# Fitting a nanobody to a Brevundimonas nucleotidyltransferase

A phenylalanine projects from a helix of our target, a nucleotidyltransferase family protein from Brevundimonas. The site around it includes a second phenylalanine, a methionine and several aspartates. All structures and binding effects here come from a prediction model's assessment of the interface, and none is measured.

Target sequence: MAATLTRPLLRDQALTRLRDLESRLRQMGIVSLFLFGSTARDEAGPDSDVDLFGDLDPERHFGFAYFGLSGEIGDLIGQKVDFMSRESLHPMLKDRIIASGVRVF

Starting nanobody: QVQLVESGGGLVQAGGSLRLSCAASGRTFSSKNIGWFRQAPGKERDIVAAIKWRTGLTYYADSVKGRFTISRDNAKNTVYLQMNSLKPEDTAVYYCNAATWRTYRDLDKLSWGQGTQVTVSS

Modelled complex:
């Protein structure tokens, strides 16, 4: 679905929705989750993704399914999501992202 | 609006190599997952390799591991698929896609370009 919402989430709205989903997200293999980027700063525009990073269950093999996590989380919260595993973050992006991250769980 | 153009296909003998390109017109890939897919005659479209542009993380189908390499070039706003040790079974139309899909199983709901034909003769 390519439809774009014109109402981005506020930080606290995103946190509330994500925290309400902790059990489901853990069942998907996400063992920690952080909100960052424009949503975390209440600066999201209509084209912004909700930026997330987190840790994945090391016992679980995701393969190509890793690349679908963004869409699955997005469906659950009703917004476009960009999810990245912590271990895959580039060192320069990692420092900036960690500094701006807000723990969801 | 981002449009993706696949190129680099052709006819090659088994054991040969080709490099496919996936170029975006206008906008960058910066927040996208980019995948290479292929569709052989009479078969469903299947994922071959994927890269998360923002981090560079990659994954490959078992059938191409060790032979194919997906990579990115930020300066050229382009994703490549280097295909080595080509086999007749690799014959297909190859497509790239940068849509944020829910799973690789939602492929029928994505918009696809014309692709680029790869033909590997025995």
């Amino acid at each position: 679905m390519a439809a774009t919402l014109t109402r981005p989430l506020l930080r606290d709205q995103a946190l509330t929705r994500l925290r309400d989903l902790e059990s489901r997200l853990r069942q998907m293999g996400i063992v920690s989750l952080f909100l960052f980027g424009s949503t975390a700063r209440d600066e999201a525009g209509p084209d912004s993704d909700v930026d997330l990073f987190g840790d994945l269950d090391p016992e679980r093999h995701f393969g190509f399914a890793y690349f679908g996590l963004s869409g699955e989380i997005g469906d659950l919260i009703g917004q476009k999501v960009d999810f990245m595993s912590r271990e895959s973050l580039h060192p320069m992006l990692k420092d900036r992202i960690i500094a701006s991250g807000v723990r969801v769980f | 609006q981002v449009q993706l153009v696949e190129s680099g296909g052709g006819l090659v003998q088994a054991g040969g190599s080709l490099r496919l390109s996936c170029a975006a017109s206008g906008r960058t890939f910066s927040s996208k997952n980019i995948g290479w897919f292929r569709q052989a005659p009479g078969k469903e479209r299947d994922i071959v390799a994927a890269i998360k542009w923002r981090t560079g993380l990659t994954y490959y189908a078992d059938s191409v591991k060790g032979r194919f390499t997906i990579s990115r070039d930020n300066a050229k706003n382009t994703v490549y698929l280097q295909m080595n040790s080509l086999k007749p079974e690799d014959t297909a139309v190859y497509y790239c896609n940068a849509a944020t899909w829910r799973t690789y199983r939602d492929l029928d709901k994505l918009s696809w370009g014309q692709g680029t034909q790869v033909t590997v003769s025995s």

Residues are numbered sequentially along each chain, without an antibody numbering scheme. That phenylalanine is the target's Phe67, and the nanobody initially meets it with Asn33, Ala50 and Tyr59. Each step mutates the baseline, the best design so far.

## Step 1: T100V

T100V is favored by the calculation and becomes the baseline. Valine replaces a hydroxyl with a methyl group in the binder's CDR3. Neither residue holds a steady contact with the target, so the cause is unclear, although the binder's Lys52 now rests against target Phe67.

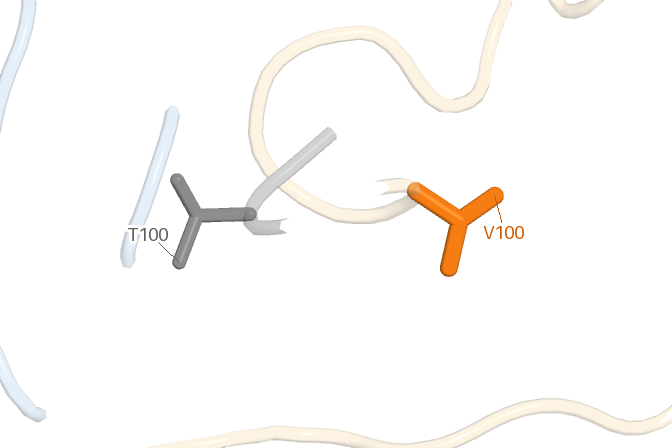
T100V, with the old binder overlaid on the new pose, the old side chain gray and the new one orange; target residues, blue in close-ups, are too distant to appear. In every panel, a dashed line is a polar contact in that particular model; the text counts only contacts that most of the models share.

## Step 2: K32D+Y59N

With K32D+Y59N, the nanobody is expected to be a stronger binder, and both mutations are kept. In CDR2, Asn59 retains tyrosine's contacts with target Gly63, Phe64 and Phe67 but gives up those with His61. Position 32 in CDR1 turns from positive to negative without steadily touching the target, while neighboring Ser31 gains contact with target Asp82. Either mutation could be responsible.

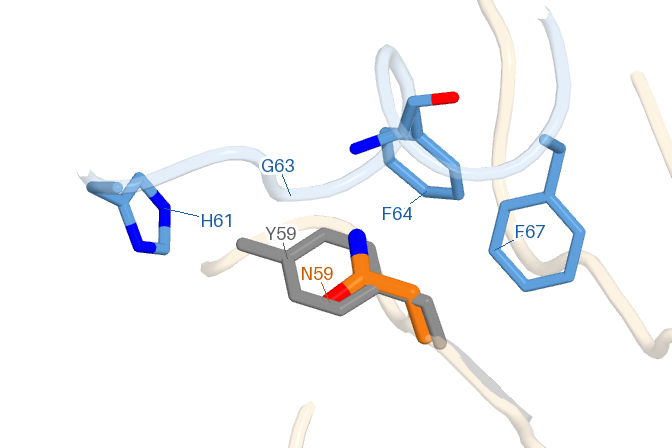
Y59N beside target His61, Gly63, Phe64 and Phe67.

## Step 3: N59T+W101Y

The calculation disfavors N59T+W101Y, so the baseline stands. Thr59 touches the same residues as asparagine. In CDR3, Trp101 lies against target Phe67 and Gly68, whereas tyrosine meets Gly68 and Gly71. Losing that aromatic contact may matter, but the binder's Thr55 and Leu57 also leave target Ser88, and neither mutation is tested alone.

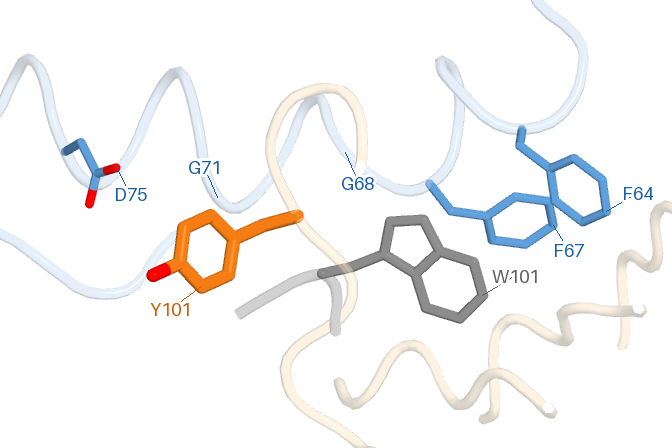
W101Y near target Phe67, Gly68 and Gly71.

## Step 4: K52H

K52H makes the design less likely to bind, by the model, and is set aside. Like lysine, histidine at this CDR2 position touches target Phe67 and Met84 and hydrogen-bonds to the Phe83 backbone. The salt bridge to target Asp82 becomes a hydrogen bond. That may carry a cost in this design, despite new links from binder Asp32 to target Lys80 and from binder Trp53 to Asp82.

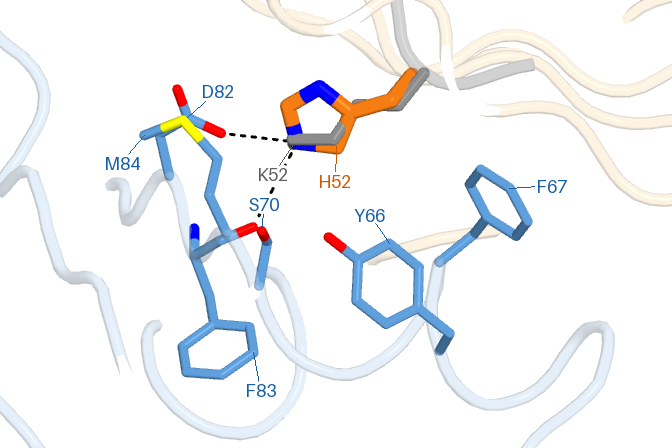
K52H among target Phe67, Asp82, Phe83 and Met84.

## Step 5: K52N+T103N

K52N+T103N is expected to give a weaker binder and is dropped. Short, neutral Asn52 only grazes target Phe67, losing lysine's contacts with Asp82, Phe83 and Met84. In CDR3, Asn103 loses threonine's hydrogen bond to target Asp75. Both losses could contribute.

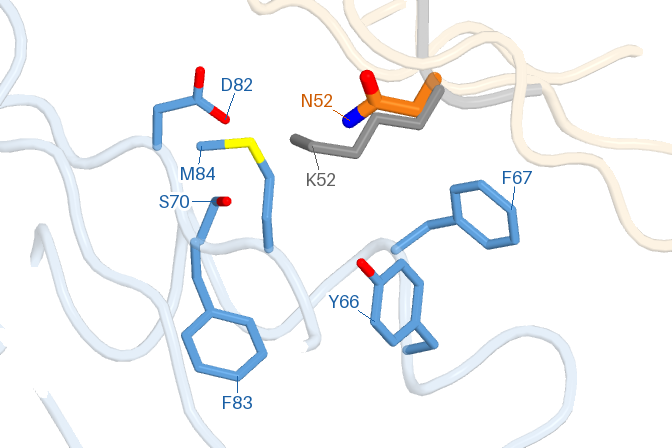
K52N with target Phe67, Asp82, Phe83 and Met84.

## Step 6: F29L+K52H

F29L+K52H is more likely to bind, by the model, and the pair joins the baseline. His52 stays against target Phe67 and Met84 and hydrogen-bonds to Asp82, without lysine's bond to the Phe83 backbone.

Since K52H alone is disfavored on the same baseline, F29L appears to make the difference. Yet neither residue at this CDR1 position steadily touches the target. An effect on loop shape is plausible, but the contacts cannot establish it.

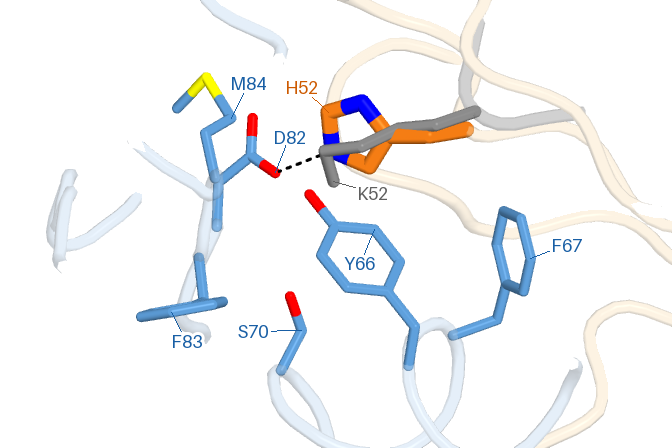
K52H in the double mutant, beside target Phe67, Asp82 and Met84.

## Step 7: A50V

A50V is strongly disfavored by the calculation, and alanine stays. Both side chains sit in CDR2 against target Phe64 and Phe67, but with valine the binder's Leu57 loses contact with target Ser88. Alanine probably fills the available space already, so even a modestly larger hydrophobic group may displace the loop.

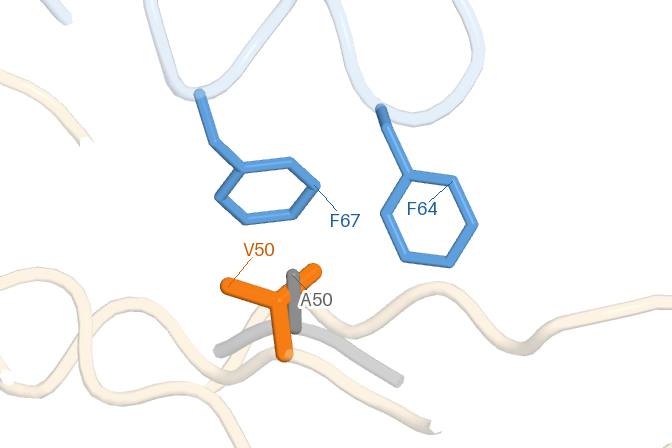
A50V facing target Phe64 and Phe67.

## Step 8: R54N+T55Q

R54N+T55Q leaves the nanobody far less likely to bind, by the model, and is discarded. Arg54 in CDR2 forms salt bridges with target Asp51 and Asp82 and leans on Met84, while asparagine makes no lasting contact. Gln55 still touches Met84 and hydrogen-bonds to target Ser88, but binder His52 and Leu57 lose those respective partners. The missing charge is a likely cause, though the pair cannot be separated.

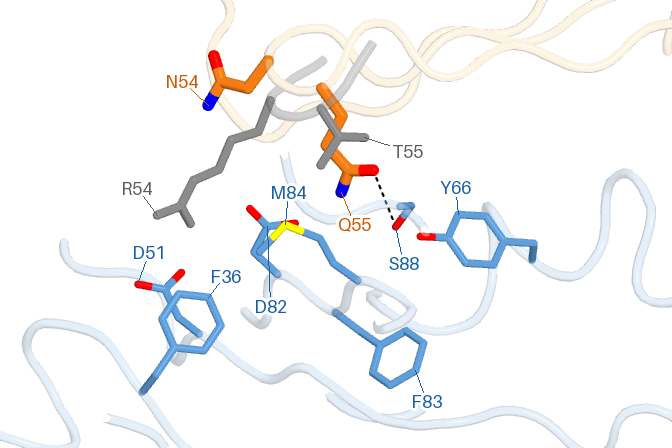
R54N+T55Q near target Asp51, Asp82, Met84 and Ser88.

## Step 9: T55V

A weaker binder is expected from T55V, so threonine remains. The similarly shaped valine touches the same target residues, Met84 and Ser88. The contacts do not explain the drop, though a hydroxyl may suit this partly polar spot better than a methyl group.

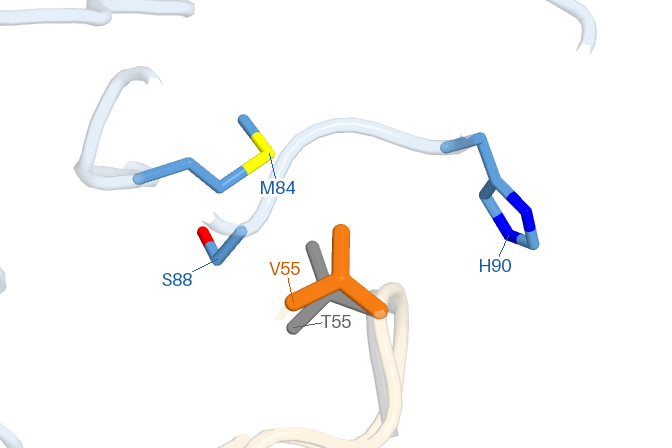
T55V beside target Met84, Ser88 and His90.

## Step 10: L57V+A99R

L57V+A99R is about as likely to bind as the baseline, by the model, and is not adopted. In CDR2, the shorter Val57 keeps target Tyr66 and Phe67 but loses Ser88. In CDR3, where Ala99 has no steady partner, arginine reaches target Gly71 and forms a salt bridge with Asp75. Gains and losses may cancel.

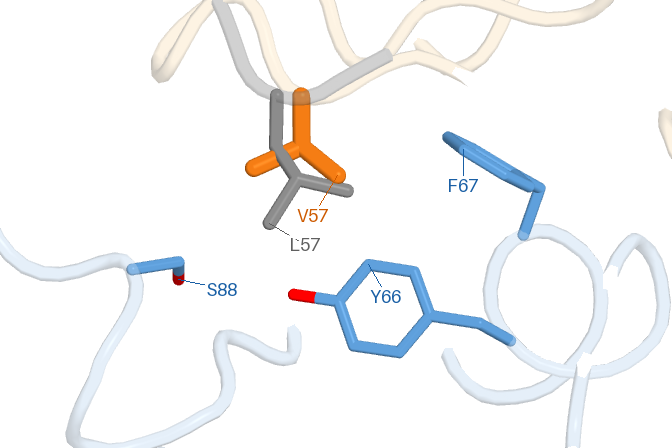
L57V with target Tyr66, Phe67 and Ser88.

## Step 11: S31A+D32E

S31A+D32E is disfavored by the calculation and left behind. In the current baseline, CDR1's Ser31 hydrogen-bonds to target Asp49 and Lys80, and its neighbor Asp32 forms a salt bridge with Lys80. Glu32 preserves the bridge, but Ala31 keeps only serine's contact with target Asp82. The missing hydroxyl is a plausible cause, although glutamate's extra length could also matter.

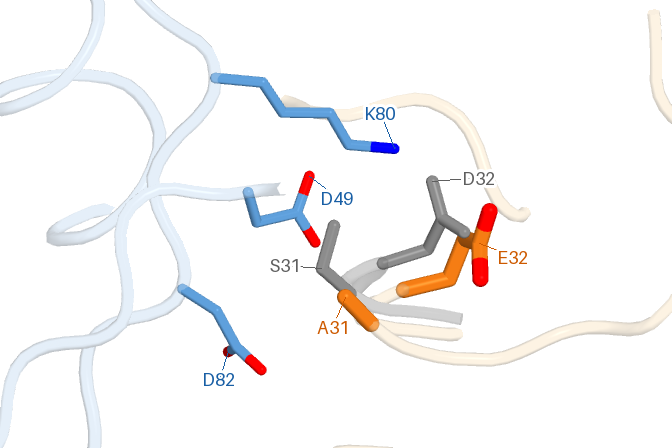
S31A+D32E near target Asp49, Lys80 and Asp82.

## Step 12: H52S+L57R

H52S+L57R is expected to be a much weaker binder, and the baseline holds. Ser52 loses target Asp82 and Met84 and scarcely reaches Phe67. Arg57 keeps target Tyr66 but trades Phe67 and Ser88 for a hydrogen bond to Ser85 and a salt bridge with Glu87. The new polar links apparently cannot replace what the pair removes.

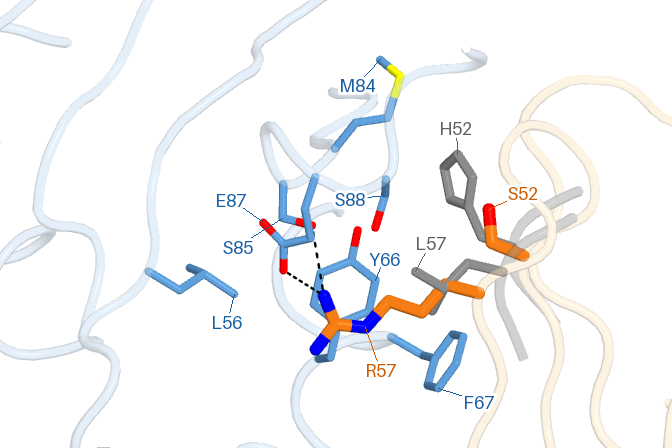
H52S+L57R among target Tyr66, Phe67, Met84, Ser85 and Glu87.

## Step 13: A50W+Y104E

The calculation heavily disfavors A50W+Y104E, and neither mutation is kept. The model cannot place this nanobody reliably, so its contacts are unknown. Tyr104 in CDR3 has no steady partner in the baseline, while Ala50 meets target Phe64 and Phe67. Crowding by tryptophan would fit the A50V result, though the added charge may contribute.

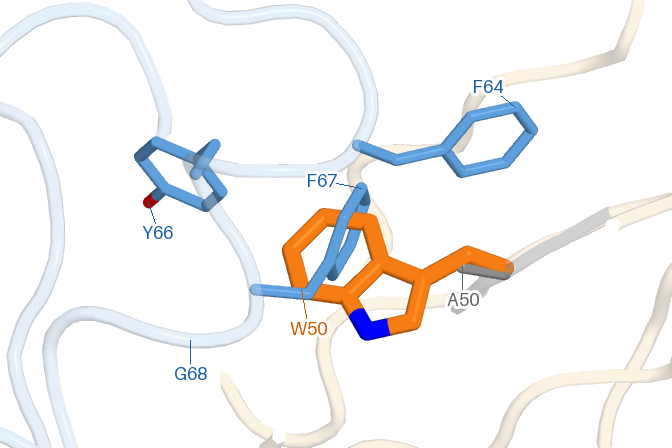
A50W overlaid on the earlier pose, with target Phe64, Tyr66, Phe67 and Gly68.

## Step 14: N33F+A50Q

By the model, N33F+A50Q is far less likely to bind, so it is dropped. Again, no trustworthy arrangement emerges. Asn33 in CDR1 touches target Phe67 and hydrogen-bonds to its backbone, a bond that a phenylalanine side chain cannot make. Both mutations also add bulk, which may crowd Phe67.

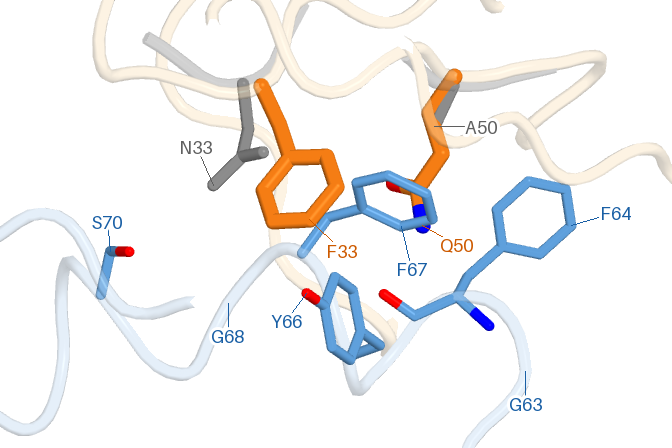
N33F+A50Q overlaid on the earlier pose, near target Phe64, Tyr66 and Phe67.

## Step 15: A99L

A99L is expected to make a much weaker binder and is not retained. Leucine reaches target Phe67, unlike alanine, but the binder's Ser31 loses its hydrogen bonds to target Asp49 and Lys80. Size alone seems an unlikely cause, since arginine is tolerated here alongside L57V. Leucine's branched tip may instead shift the fit around Phe67.

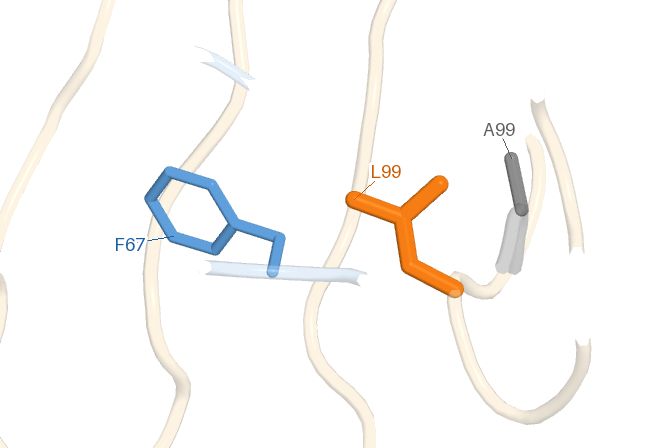
A99L beside target Phe67.

## Step 16: D32Y+I51W

D32Y+I51W is sharply disfavored by the calculation, leaving the baseline intact. Tyr32 touches target Lys80 but cannot supply aspartate's salt bridge, and binder Ser31 loses its bond to target Asp49. In CDR2, Trp51 only brushes target Phe67, as isoleucine does. Lost charge pairing or extra bulk within the nanobody could be responsible.

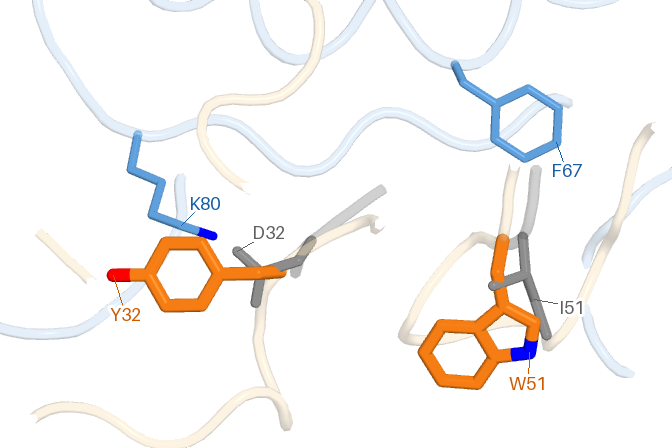
D32Y+I51W with target Phe67 and Lys80.

## Step 17: R102K

R102K is neither clearly favored nor disfavored by the calculation, so arginine stays. Lysine preserves the salt bridge from CDR3 to target Asp75 and also lies against that residue. Positive charge may matter more here than the group that carries it.

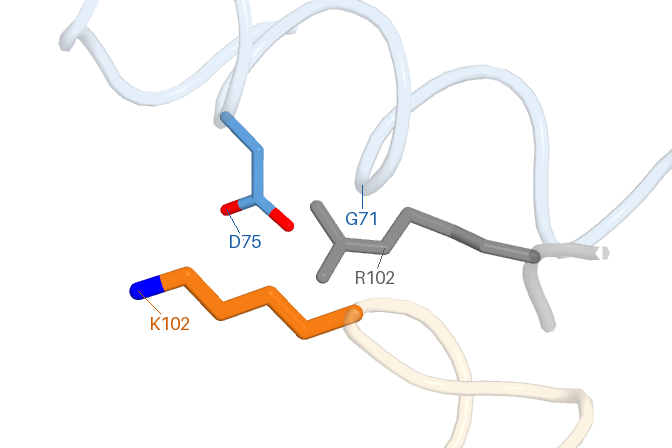
R102K near target Gly71 and Asp75, with the old binder overlaid on the new pose.

## What this target wants from a binder

The best design is the one from step 6, carrying F29L+K32D+K52H+Y59N+T100V. It is far more likely to bind than the starting nanobody, by the model, and its interface is predicted with confidence.

Final nanobody: QVQLVESGGGLVQAGGSLRLSCAASGRTLSSDNIGWFRQAPGKERDIVAAIHWRTGLTNYADSVKGRFTISRDNAKNTVYLQMNSLKPEDTAVYYCNAAVWRTYRDLDKLSWGQGTQVTVSS

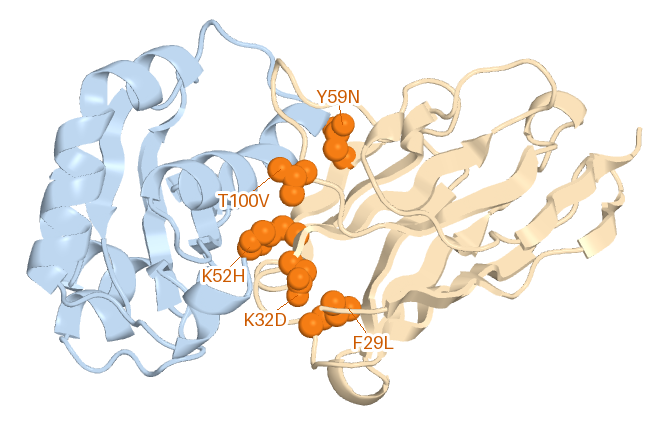
The final complex, with the target pale blue, the binder pale orange and side chains that differ from the start as orange spheres.

The predictions favor a close fit around target Phe64 and Phe67. On the binder, that means a small Ala50 surrounded by hydrophobic Ile47 and Leu57 and polar Asn33 and Asn59. Position 52 appears to need a side chain that reaches target Phe67, Met84 and Asp82: lysine, or histidine when accompanied by Leu29. Leu29 and Val100 are favored in these designs without steadily touching the target.

Around this core, the predictions favor complementary charge. The binder's Arg54 meets target Asp51 and Asp82, its Asp32 meets Lys80, and arginine or lysine at 102 meets Asp75. Small hydroxyl-bearing residues appear to suit binder positions 31 and 55.

The clearest things to avoid, by the calculation, are extra bulk at binder position 50 and leucine at 99. Paired mutations also argue against short side chains at 52 and against removing the charge from Asp32 or Arg54.